The target is nitrate reductase from Hyphomicrobiales.

Target sequence: MSGFFNPFAPKARGAGDSSTRIKHWVRKYLPLPDDVVVSVNQISCREAGCPDIETVIGIFRPGEPVQKLRLFRPITDVTEGDVEEASRSALIRRPADPQ

Starting minibinder sequence: GNGIRFRMLFEESVLRRMRNGEISEADVRQIRRFLKRSIREARREMRAIVRRALREDGSPEALAIARAILAQLTDAAVRRIHRGIDRFFRRLLQ

Modelled complex:
């Protein structure tokens, strides 16, 4: 039965929709076969005055080192332009072909 | 801890592929390690930013805020999230 509990899933409306858009944009700007997993993760500090919310994107090509994209804003604030720029930079420096 | 919040957004189809063995054990281990490393790196970066800001503004107000933040960005907070990630994958993978 579907409905596996994910204690890390967002509670607020909007974060899931933003994650879907980000994954779509990643696949638009990187040539990723369907078997490549893309994860979108948000790391934040809940304490008042805490400085940063970070969106971390993991790209998991089978048998290859993970490719990481970092955006220094909440998932809901990530734009298509942010993803395009990060993806373009990643095409230049793929982890499987360093130098 | 309560100071670090982590949100992990996998599509249901991806979760199903992991459960069904359609993603290799090695690749799942890599995903787990990536998530854990991301938390450690974020904690280090957040603490560094807070300490830098305190050095630039040493007022009593800035010190109080910095102390409150640093008290939440601990190794224990990271370990709690890491245990949550491990529990998540254990339940997902049986």
């Amino acid at each position: 039965m579907s409905g596996f509990f994910n204690p890390f899933a967002p509670k607020a409306r909007g974060a899931g929709d933003s994650s879907t858009r980000i994954k779509h944009w990643v696949r638009k700007y990187l040539p990723l076969p369907d078997d490549v997993v893309v994860s979108v993760n948000q790391i934040s500090c809940r304490e008042a005055g805490c400085p940063d919310i970070e969106t971390v994107i993991g790209i998991f090509r089978p048998g290859e080192p993970v490719q990481k994209l970092r955006l220094f804003r909440p998932i809901t604030d990530v734009t298509e332009g942010d993803v395009e720029e990060a993806s373009r930079s990643a095409l230049i420096r793929r982890p499987a072909d360093p130098q | 801890g309560n100071g670090i919040r982590f949100r992990m957004l996998f599509e249901e189809s991806v979760l199903r592929r992991m459960r069904n063995g359609e993603i290799s054990e090695a690749d799942v281990r890599q995903i787990r390690r990536f998530l854990k490393r991301s938390i450690r790196e974020a904690r280090r970066e957040m603490r560094a930013i807070v300490r830098r800001a305190l050095r630039e503004d040493g007022s009593p107000e800035a010190l109080a805020i910095a102390r409150a933040i640093l008290a939440q960005l601990t190794d224990a907070a990271v370990r709690r999230i890491h245990r949550g990630i491990d529990r998540f994958f254990r339940r997902l993978l049986q």

All structures and outcomes here are computed predictions, and none has been confirmed by experiment.

Relative to the starting design, the replacements R19W, I69T and F88N make the predicted interaction far weaker. Originally, binder I69 rests against target E47, G49 and C50, binder F88 lies on target F4 and N6, and binder R19 grazes that same F4. The mutant cannot be placed reliably. Lost hydrophobic packing is a plausible cause, though no single replacement can be blamed.

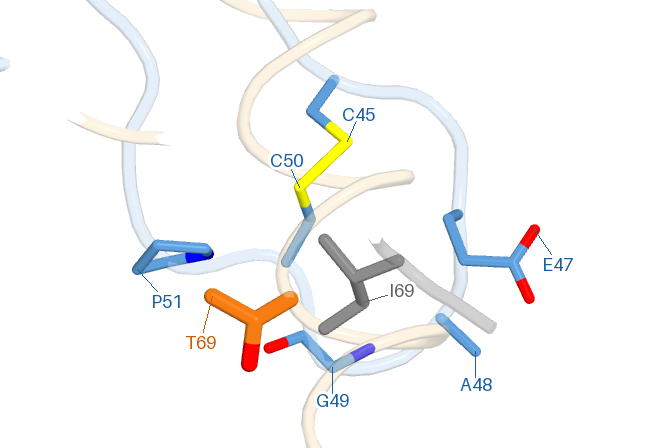
I69T laid onto the earlier pose, with the old side chain gray, the new one orange, and target residues including E47, G49 and C50 blue. Throughout, dashed lines are the polar contacts of just the one model drawn; a bond that most other predictions lack is treated as absent in the text.

Following R7T, I69Q and L73I, the complex shows severely impaired predicted binding. Binder R7 normally pairs its strand backbone with target Q42, while binder I69 and L73 cover the target's C45–C50 stretch. No dependable pose emerges to show which disturbance matters.

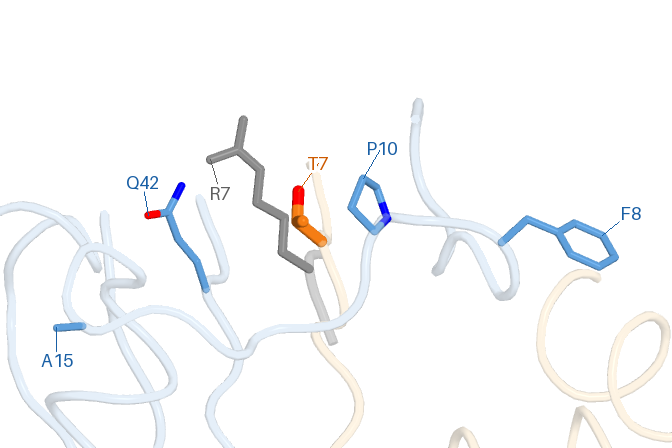
R7T beside target F8, P10 and Q42.

If I39V is tested, it should come out ahead of the starting design, so it becomes the current lead. In binder helix 2, isoleucine presses on target I43, which the smaller valine only brushes. The contacts do not explain the gain.

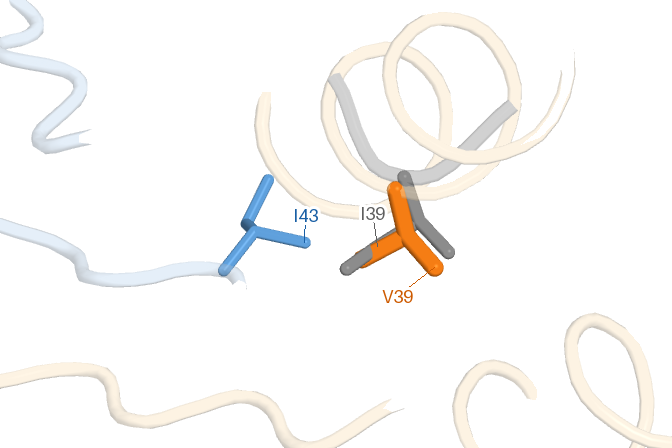
I39V beside target I43.

The mutant carrying R17K, S38W and R87M is predicted to fall far short of the current lead. Lysine loses the hydrogen bond from binder R17 to the target D35 backbone. Tryptophan adds packing against target N41, Q42, I43 and V56, while binder position 87 has no lasting contact either way. The extra packing does not rescue the combination.

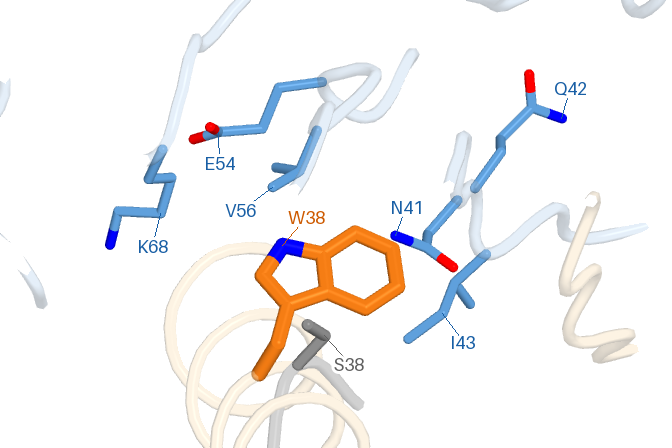
S38W among target N41, Q42, I43 and V56.

Relative to the current lead, Q30M, I31L and I69F make the modelled interaction much weaker. In the lead, binder Q30 hydrogen-bonds to the target E64 backbone, binder I31 meets target F60, and binder I69 sits on the target's E47–C50 loop. Methionine lacks glutamine's hydrogen-bond donor and phenylalanine may crowd the loop, but without a trustworthy pose these remain guesses.

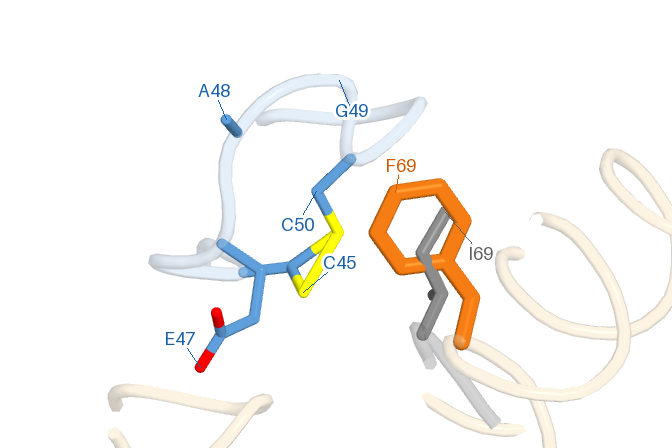
I69F beside target C45, E47, G49 and C50.

Following R17N alone, predicted binding drops sharply. Arginine reaches from binder helix 1 to the backbone of target D35, whereas the shorter asparagine holds no steady contact. Since lysine also fails to make this bond, arginine's reach and hydrogen-bonding head probably both matter.

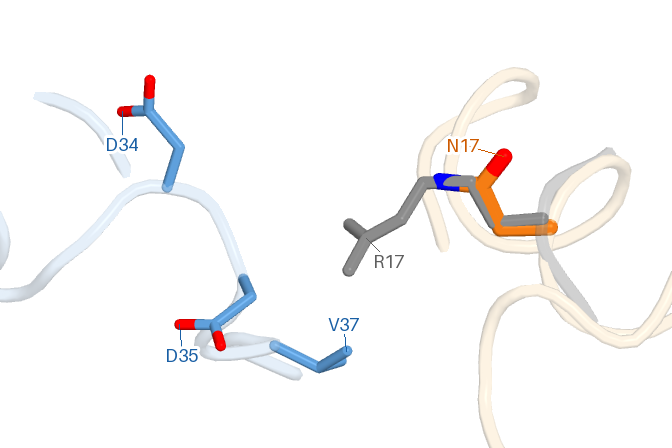
R17N near target D34, D35 and V37.

If M8K is tested, it should finish far behind the current lead. Methionine on the binder's strand nestles against target F8, and with lysine there is no convincing pose. A charge is probably unwelcome beside this aromatic ring.

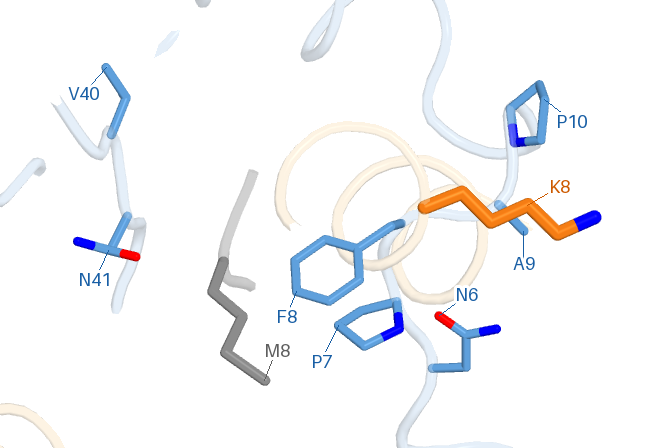
M8K laid onto the earlier pose, near target N6, F8 and N41.

The binder carrying F34W is predicted to underperform the current lead. Binder F34 fills a patch formed by target V56, G58, F60, V66 and K68. Tryptophan keeps these neighbours and adds target I57, but binder Q30 loses target P65. The larger ring may nudge helix 2 out of position.

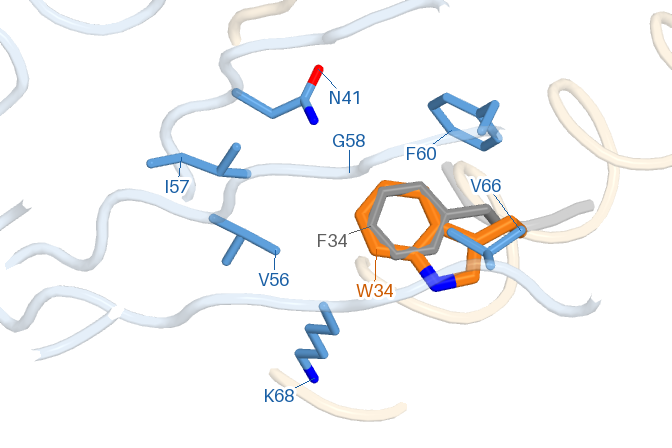
F34W against target V56, I57, G58, F60, V66 and K68.

Compared with the current lead, F10L, R17K and A42L greatly weaken the computed interaction. The original residues touch target S39, D35 and I43, respectively, and the mutant has no reliable placement. Losing the arginine is a reasonable suspect, given R17N, but its share is not isolated.

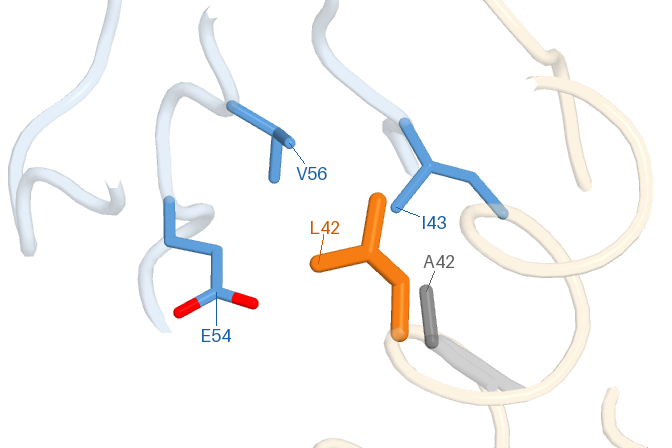
A42L near target I43, E54 and V56.

Following I49K, the complex shows improved predicted binding, and this mutant becomes the current lead. Isoleucine in binder helix 2 leans on target P51, whereas lysine lies along target D52 and forms a salt bridge with it. Binder M46 also gains that aspartate, although binder Q30 and V50 give up some packing. Charge complementarity is the likely benefit.

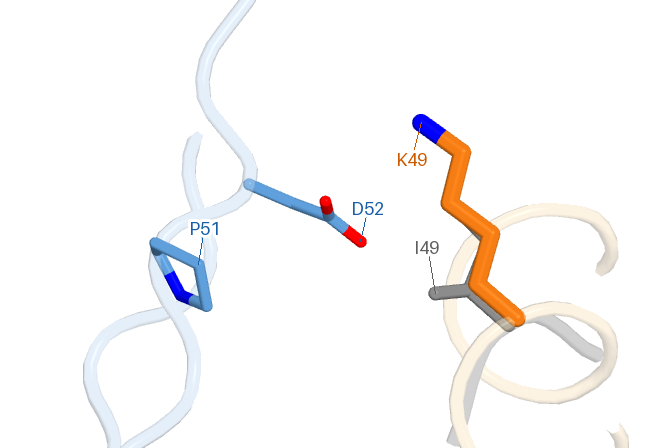
I49K beside target P51 and D52.

If N2S is tested, it should come out about level with the current lead, so it is not kept. Asparagine in the binder's opening loop only skims target R46, and serine makes no stable contact, suggesting little is at stake.

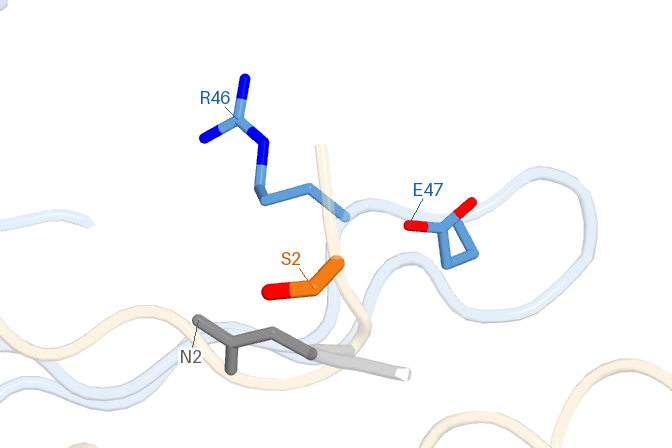
N2S near target R46 and E47.

The mutant carrying E12T is expected to bind less well than the current lead. Glutamate in binder helix 1 touches target M1, and threonine does not. Binder M8 also loses its backbone hydrogen bonds to target N6 and F8, so the replacement may loosen the hold on the target's wider N-terminal segment.

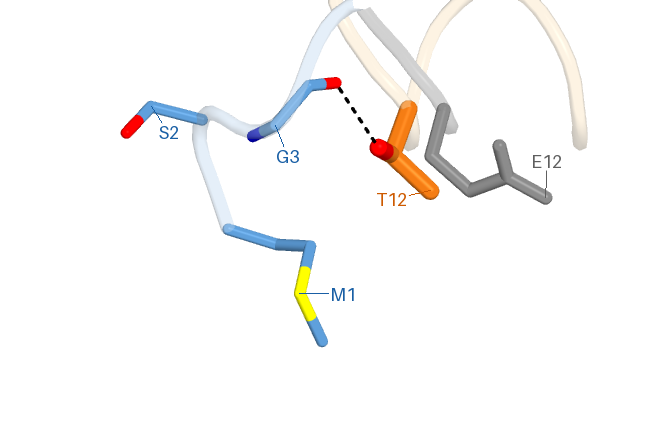
E12T near target M1, S2 and G3.

Relative to the current lead, R5E, M8L and L92M make the predicted interaction far weaker. Binder E5 keeps the backbone pairing with target S44 and removes a like-charge encounter with target R46. However, binder L8 loses the bonds to target N6 and F8, and binder M92 lets go of target M1 and F4. These losses may outweigh any electrostatic relief.

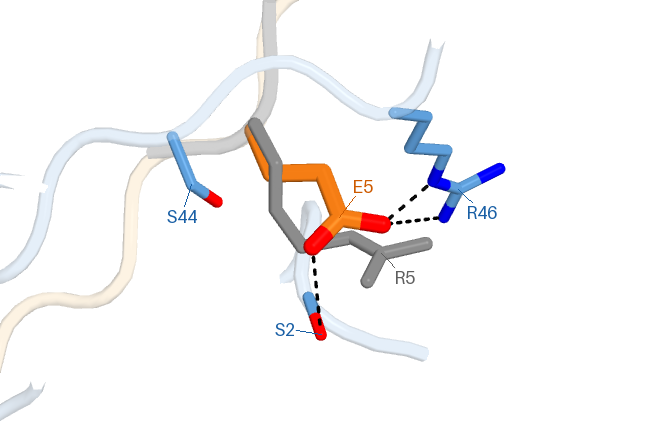
R5E near target S44 and R46.

Following R37Y, predicted binding is essentially unchanged, and the current lead stays. Binder R37 has no persistent partner, and tyrosine only grazes target K68. Nearby, helix 2 gains packing on target P51 while binder M46 loses other contacts, apparently an even trade.

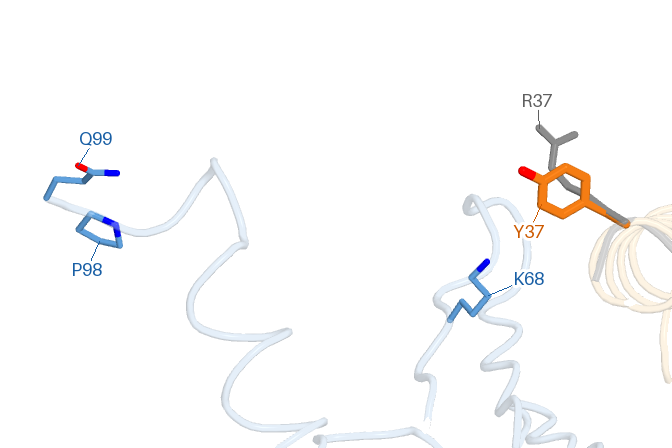
R37Y near target K68, P98 and Q99.

If E12L is tested, it should trail the current lead. Like threonine, leucine abandons target M1, and binder M8 again loses its backbone bonds. The same result from a polar and a hydrophobic side chain suggests that the acidic group is useful here.

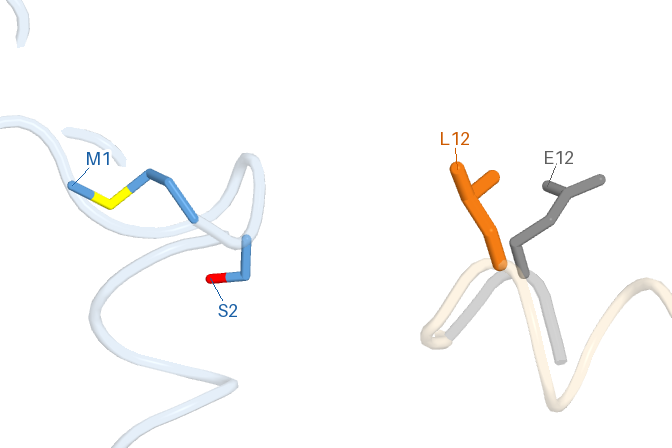
E12L near target M1 and S2.

The binder carrying D27I, I31L and M46L is predicted to underperform the current lead by a wide margin. Binder I27 gains packing on target V37 and F60, binder L31 retains target F60, and binder L46 trades target I43 and S44 for C50 and P51. Elsewhere, hydrogen bonds from binder M8 to target F8 and binder R17 to target D35 disappear. Those distant losses may explain the drop, but cannot be traced to one replacement.

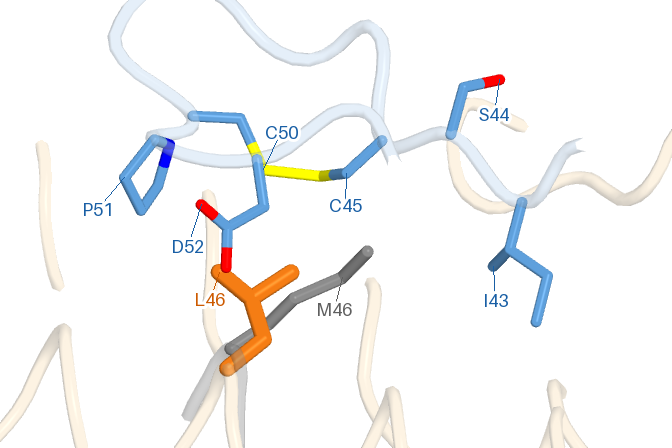
M46L among target I43, S44, C45, C50, P51 and D52.

Relative to the current lead, E12D, E41Q and R91K make the predicted interaction stronger, and all are kept. Binder D12 stays against target M1 and adds a hydrogen bond to its backbone. Binder Q41 gives up a salt bridge with target K68, and binder K91 retains only a light touch on target F4. Aspartate is the most tempting explanation, but no mutant isolates it.

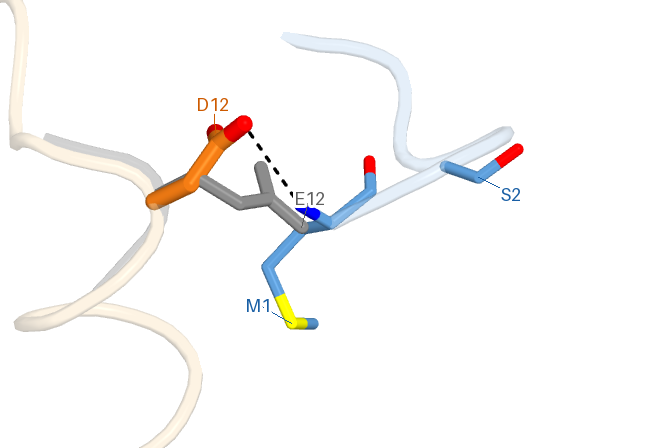
E12D beside target M1 and S2.

This mutant is the best design overall, with predicted binding far better than the start. It carries E12D, I39V, E41Q, I49K and R91K.

Final sequence: GNGIRFRMLFEDSVLRRMRNGEISEADVRQIRRFLKRSVRQARREMRAKVRRALREDGSPEALAIARAILAQLTDAAVRRIHRGIDRFFRKLLQ

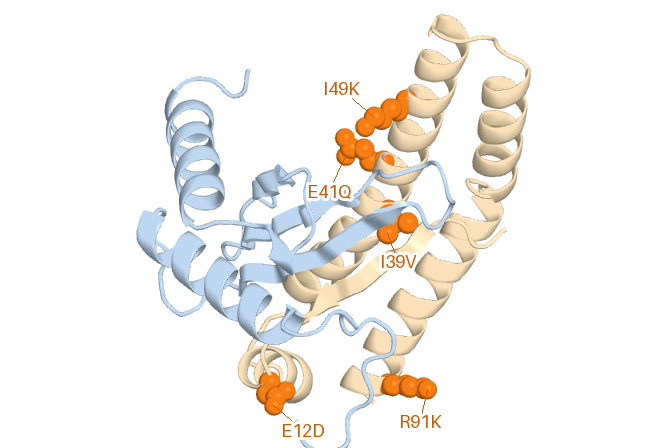
The final complex, with the target pale blue, the binder pale orange, and side chains that differ from the start as orange spheres.

The predictions favor a binder whose strand pairs with the backbone of target Q42 and S44 and places methionine at binder position 8 against target F8. They also favor arginine at binder position 17 to reach target D35, phenylalanine over tryptophan at 34 for the patch around target F60, valine over isoleucine at 39, and lysine at 49 opposite target D52. Binder position 12 appears to need an acidic side chain near target M1. The binder's hydrophobic I69, L73, F88 and L92 seem worth preserving for the target's C45–C50 stretch and F4, although they are changed only in combinations.

The predictions disfavor lysine at binder position 8, a shorter side chain at 17, and threonine or leucine at 12. More generally, they argue against adding bulk or packing at the expense of hydrogen bonds to the target's backbone.